The starting design was a 72-residue minibinder against GDP-mannose pyrophosphatase from Planctomycetota, whose sequence here may represent one domain.

Target: MELLLKSRKFDVVRERVVGRDGRDHVRDYVIHPGAVVILPMLDEERCLILRQRRPAVGQVLWELPAGTLDIPGESLEIAAARELEEETGHAAGRMERMCAFLTSPGILSEKITAFVAGDLRPTRQNLGPTEEIDVETRELSEVMEMVRDGRIVDGKSVVTLLWYEMRRSRGW

Starting design: DEDESGMSAEELLEIFQQMLYVYAAQNPGEEGRRAYRIAQRRYRRMARDADLYSRAELIDAFMEIMRELAAN

Computed backbone of the complex, before any changes:
Amino acid sequence: MELLLKSRKFDVVRERVVGRDGRDHVRDYVIHPGAVVILPMLDEERCLILRQRRPAVGQVLWELPAGTLDIPGESLEIAAARELEEETGHAAGRMERMCAFLTSPGILSEKITAFVAGDLRPTRQNLGPTEEIDVETRELSEVMEMVRDGRIVDGKSVVTLLWYEMRRSRGW
Amino acid sequence: DEDESGMSAEELLEIFQQMLYVYAAQNPGEEGRRAYRIAQRRYRRMARDADLYSRAELIDAFMEIMRELAAN
């Protein structure tokens, strides 16, 4: 396995394999440390959601708070709480893991663990110098409509929101 | 429409399939596998006819499958 690019948050690698045709082929893919995504519930009906500028797609997207697991040794729960507080200025008294999923396993090793957070209290935002994030309070029902009508297209956010709605409909 | 401004139906169906796989991994017992098989069959029927649905209708139909799956 050959390293093609090393960056702050991921590596690009090349693997050489012998195909079913008996010939040498290469596969290029991204090694990613993984991430967390958090649905922050202010109460049973309201949540926090972000408007976040994403240079890679040249747009401002509606997203749930999320962050890359780039601190060695940090547990998923600690990372989720830290990222939530940094991006939204809210600390959580409760952090519950809901599910985990792969984002694009054909080219990327990223695994995202989704949480729901509760018992929020205001603290202070601590954004990185290039982050452009605005925090909004919205009714969960409105956010779900934004998923249904295509205003929310960020995949990790869609998975997390639909998963929570599934659980909530069982009487959560 | 969603092809012009957002996530395609194919991308949405991939999300739905991912959610079914996640459910199956969390519910490996015999009852979970039975419920998963029923849900997967319904999902495949929906996916085959996906072009007959709007985005909102696909999401609503899938969430009904998931609610029934989670109830078992």
């Amino acid at each position: 396995m050959e390293l093609l690019l090393k960056s702050r948050k991921f590596d690009v690698v090349r693997e050489r394999v012998v195909g079913r045709d008996g010939r040498d082929h290469v596969r290029d893919y991204v090694i990613h440390p993984g991430a967390v995504v958090i649905l922050p519930m202010l109460d049973e009906e309201r949540c926090l959601i972000l408007r976040q500028r994403r240079p890679a797609v040249g747009q401002v997207l509606w997203e749930l708070p999320a962050g890359t697991l780039d601190i060695p040794g940090e547990s998923l729960e600690i990372a989720a709480a830290r990222e939530l507080e940094e991006e939204t200025g809210h600390a959580a008294g409760r952090m519950e893991r809901m599910c985990a999923f792969l984002t694009s396993p054909g080219i990327l090793s990223e695994k995202i663990t989704a949480f729901v957070a509760g018992d929020l209290r205001p603290t202070r935002q601590n954004l990185g110098p290039t982050e452009e994030i605005d925090v909004e309070t919205r009714e969960l029902s409105e956010v779900m409509e934004m998923v249904r009508d295509g205003r929310i297209v960020d995949g990790k956010s869609v998975v997390t929101l639909l998963w929570y709605e599934m659980r909530r409909s069982r009487g959560w | 429409d969603e092809d012009e401004s957002g996530m395609s139906a194919e991308e949405l169906l991939e999300i739905f399939q991912q959610m079914l796989y996640v459910y199956a991994a969390q519910n490996p017992g015999e009852e979970g596998r039975r419920a998963y098989r029923i849900a997967q069959r319904r999902y495949r029927r929906m996916a085959r006819d996906a072009d007959l649905y709007s985005r909102a209708e696909l999401i609503d139909a899938f969430m009904e499958i998931m609610r029934e799956l989670a109830a078992n």

Binder helix 1 laid I15, M19 and V22 across the target's hydrophobic V158, V159, L162 and W163, while its Q18 and Q26 hydrogen-bonded to the backbone of target L102 and M98. On binder helix 3, R55, A56, I59 and D60 gathered around target R148, with D60 forming a salt bridge, and M63, M66 and A70 met target M166. All structures and outcomes here were computed rather than measured.

In silico, the I59W+A70W variant's affinity fell far below that of the starting design. Binder I59 had rested against target V147 and R148, and A70 against M166 and R170. The variant could not be placed reliably, so crowding by either tryptophan was only a guess.

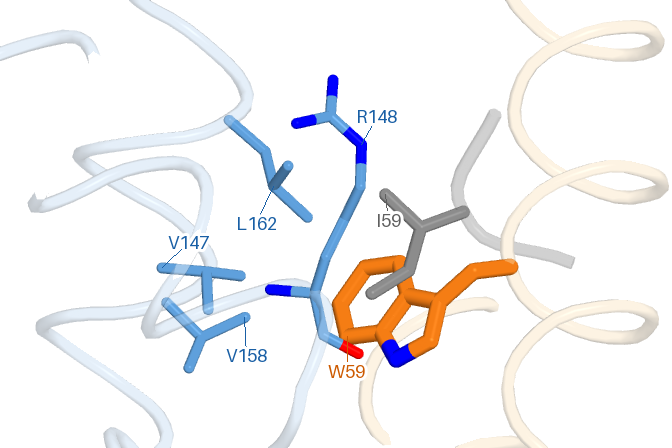
I59W near target V147, R148, V158 and L162, with the old side chain gray, the new one orange and target residues blue. Only one of the repeated predictions is pictured each time, with dashes for its possible hydrogen bonds; the discussion ignores those that don't recur across predictions.

For Q26F+A71V, predicted affinity declined. Binder Q26 had touched target W163 and hydrogen-bonded to the M98 backbone, a bond phenylalanine's side chain cannot make, while A71 had only grazed target R170. The new pose was too uncertain to reveal which substitution mattered.

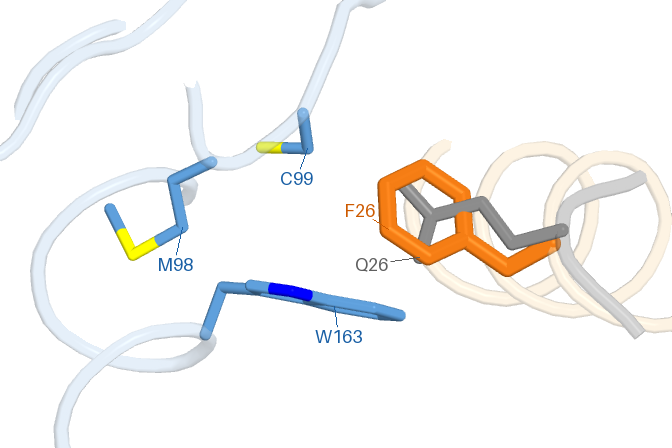
Q26F near target M98, C99 and W163.

A56M was predicted to reduce binding. The methionine kept alanine's contact with target R148 and reached D149 as well. A long nonpolar chain may have been a poor match for these charged neighbors.

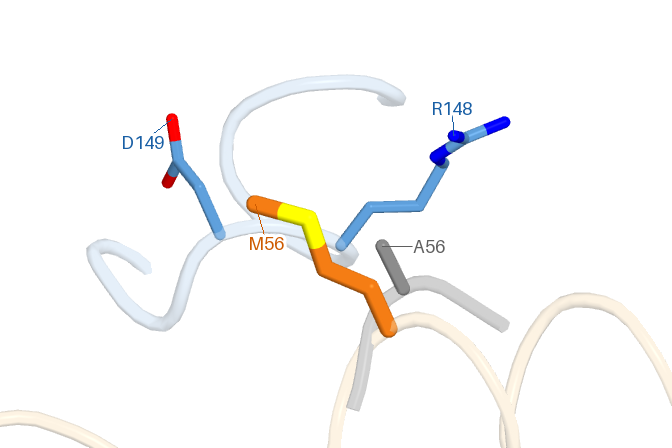
A56M near target R148 and D149.

The modelled affinity of Q18I+R55N dropped. Binder I18 kept target F101 and added V159, but gave up the hydrogen bond to L102. Binder R55 had bonded to the backbone of target V147 and I152 and touched R148 and G150, whereas asparagine only brushed R148. That retreat may have been costly, though the substitutions were not separated.

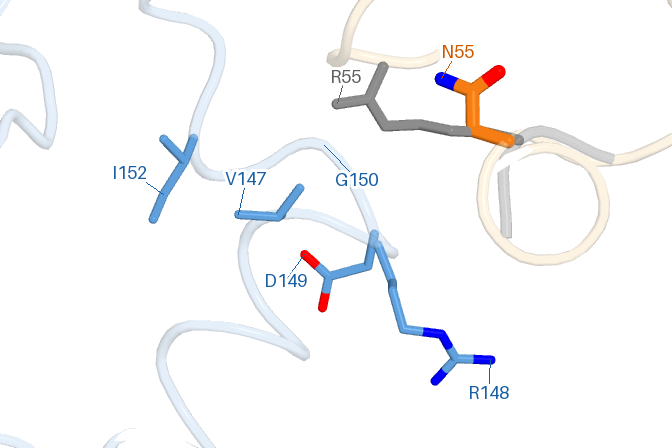
R55N near target V147, R148, D149, G150 and I152.

For V22Y, computed affinity held steady, and the substitution was not kept. The tyrosine extended valine's contact with target W163 to C99 and A100, and binder Y23 met target W163 and M166. Binder Q26 lost its bond to target M98, perhaps cancelling those gains.

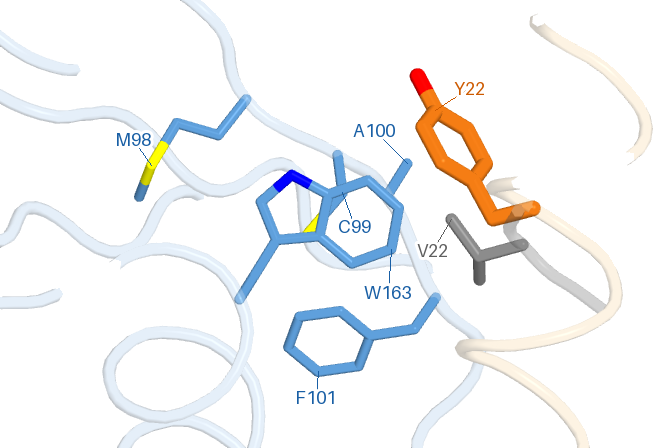
V22Y near target M98, C99, A100, F101 and W163.

Q18L came next, and the prediction was weaker binding. Leucine stayed against target F101 but could not replace glutamine's hydrogen bond to the L102 backbone. It apparently surrendered a polar contact for nothing in return.

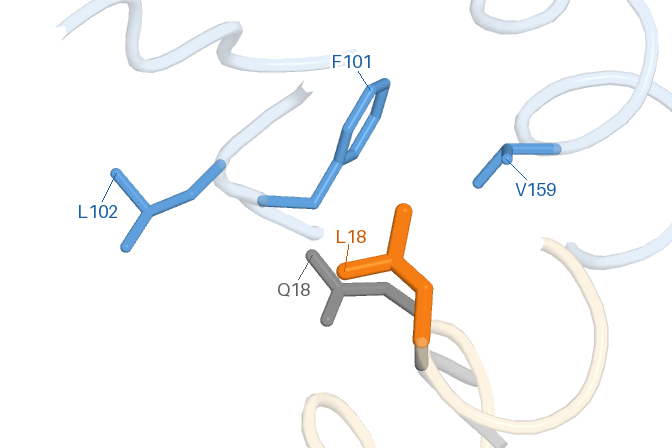
Q18L near target F101, L102 and V159.

In silico, R55H improved affinity and became the best design so far. Histidine retained target G150 but dropped arginine's contact with R148 and its bonds to V147 and I152, while binder I59 traded target V147 for L162. These contacts did not explain the gain, although removing a positive charge beside target R148 may have helped.

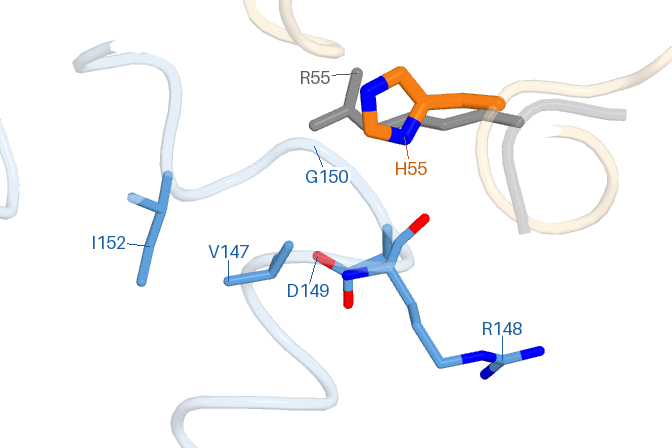
R55H near target V147, R148, D149, G150 and I152.

With V22F added to that design, predicted affinity declined. Valine now lay against target C99, F101 and W163; phenylalanine kept only W163 and picked up A100, and binder A70 left target M166. Since tyrosine had been tolerated on the earlier background, ring size alone was an unlikely explanation.

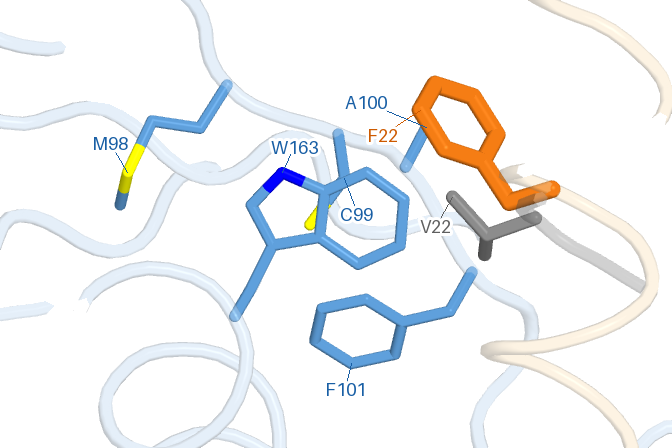
V22F near target M98, C99, A100, F101 and W163.

A56E+I59M was predicted to weaken binding. Binder E56 formed a salt bridge with target R148, but lost alanine's backbone hydrogen bond to it and came close to the like-charged E145. Binder M59 added target V147 to isoleucine's contacts, while I15 lost target V159. Repulsion and the missing bond may have outweighed the new bridge.

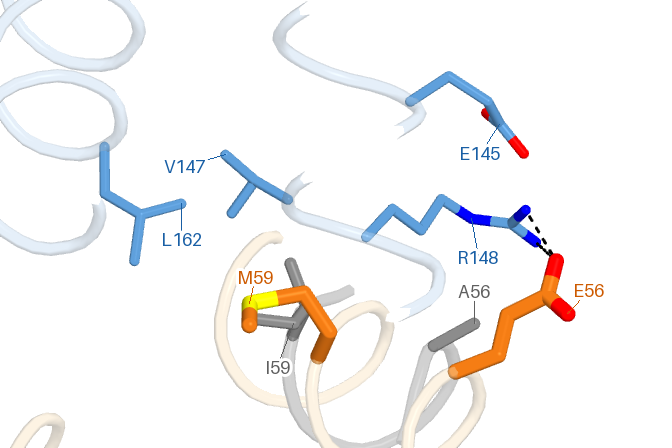
A56E+I59M near target E145, V147, R148 and L162.

The computed affinity of G6Q+A71E was on par with the best design so far, and neither substitution was retained. Binder G6 had skimmed target G150 and V153, and glutamine skimmed only V153. Binder E71 met target R170 more fully than alanine had, while R67 lost target S169. These peripheral exchanges seemed to matter little.

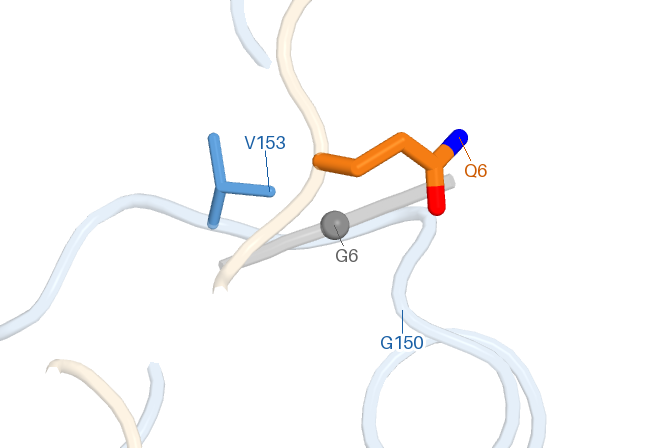
G6Q near target G150 and V153.

For Y23V+A56W, predicted affinity fell sharply. Binder Y23 had made only glancing contact with target W163, whereas A56 had sat against R148, bonded backbone to backbone. Tryptophan's bulk was a plausible cause, but no dependable pose emerged to check it.

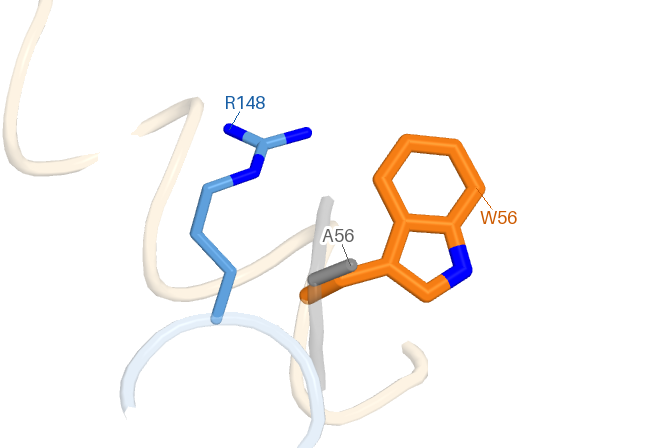
A56W near target R148.

D3A+S5N was predicted to enhance binding and became the best design so far. Binder position 3 had no lasting target contact before or after, and position 5 still only brushed target G150. Elsewhere, binder Y23 and Q26 gained contact with target W163. Any benefit from these loop substitutions, which removed a negative charge, was probably indirect.

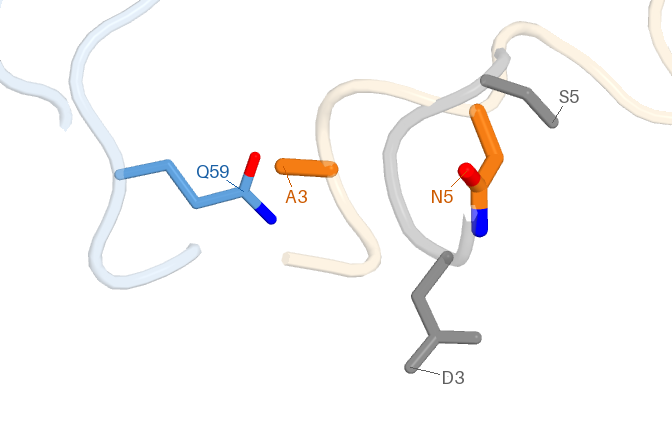
D3A+S5N with target Q59, the old binder overlaid on the new pose.

In silico, M7I+A56G lost a great deal of affinity. Binder I7 still touched target V153, and G56 kept the backbone bond to R148 without alanine's side-chain contact. The changes spread further: binder Q18 left target F101, H55 lost a bond to the R148 backbone, and M63 left E165. The pair may have unsettled the seating of both helices.

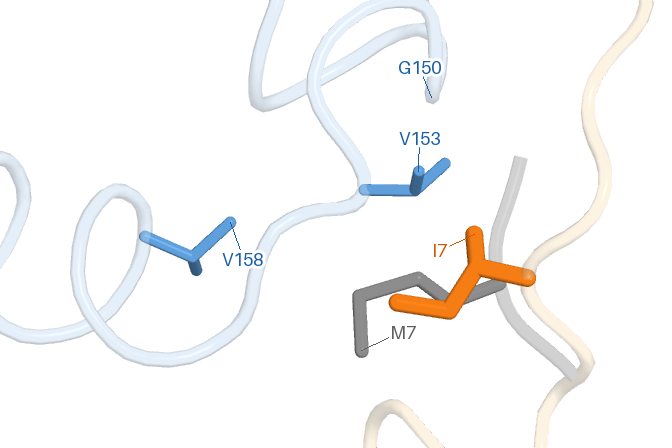
M7I near target G150, V153 and V158.

For A56W+I59M, modelled affinity also dropped steeply. Binder W56 reached target D149 but lost the backbone bond to R148, and M59 again added V147. Although binder H55 gained hydrogen bonds, M63 came away from target E165 and M166, suggesting that helix 3 had shifted to accommodate the new side chains.

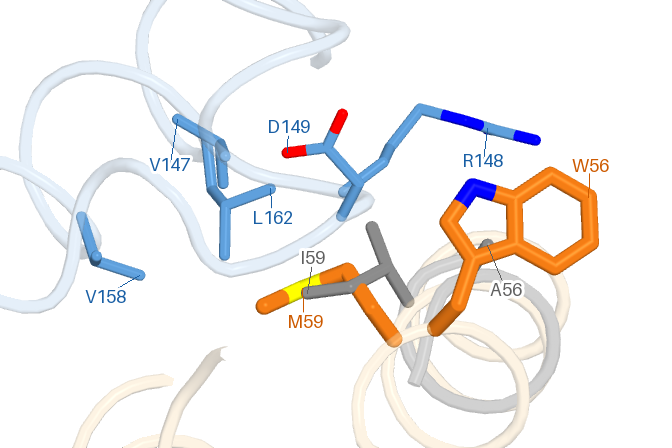
A56W+I59M near target V147, R148, D149, V158 and L162.

Q18I+V22I was predicted to strengthen binding and became the best design so far. Binder I18 again exchanged the bond to target L102 for contact with V159, which leucine had not reached, and I22 added C99 to valine's F101 and W163. The branched side chains plausibly filled this hydrophobic patch better. Neither could take sole credit, but the result cast more suspicion on R55N in the earlier pairing.

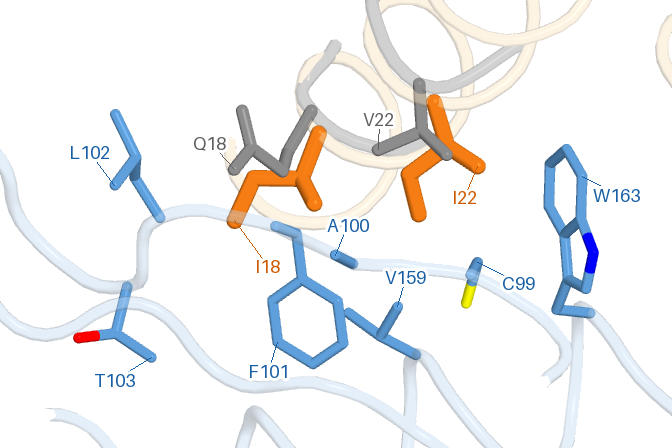
Q18I+V22I near target C99, A100, F101, L102, T103, V159 and W163.

The computed affinity of A3P+A56G was about level with the best design so far, and the pair was not adopted. Binder position 3 remained without a stable contact, and G56 again held only the backbone bond to target R148. Glycine was therefore tolerable here, hinting that the earlier large loss owed more to M7I or to that combination.

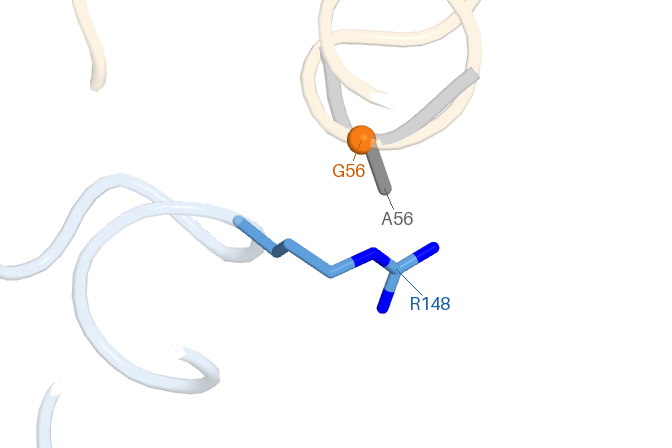
A56G near target R148.

The best design overall carried D3A+S5N+Q18I+V22I+R55H. Its interface was modelled with confidence, and its predicted binding was far better than at the start.

Final design: DEAENGMSAEELLEIFQIMLYIYAAQNPGEEGRRAYRIAQRRYRRMARDADLYSHAELIDAFMEIMRELAAN

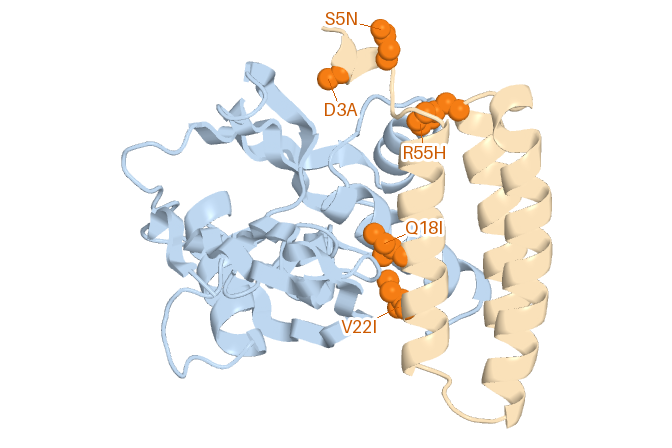
The whole final complex, with the target pale blue, the binder pale orange and side chains that differ from the start as orange spheres.

The predictions favored a binder that covered the target's C99, F101, V159, L162 and W163 with medium-sized aliphatic side chains: I15, M19, and isoleucines together at 18 and 22. Leucine at 18 and phenylalanine at 22 were disfavored, and tyrosine at 22 brought no gain. At the edges, binder Q26 kept its bond to target M98 and M7 its contact with V153, while M63 and M66 covered M166.

Around target R148, the predictions favored histidine over arginine at binder 55 and a small residue at 56 that preserved the backbone hydrogen bond, with I59 and the D60 salt bridge retained alongside. Every variant with a larger side chain at 56 or a replacement at 59 was predicted to bind less well, most markedly those with tryptophan, although only A56M was tested alone. Added bulk beside R148 was the clearest thing to avoid.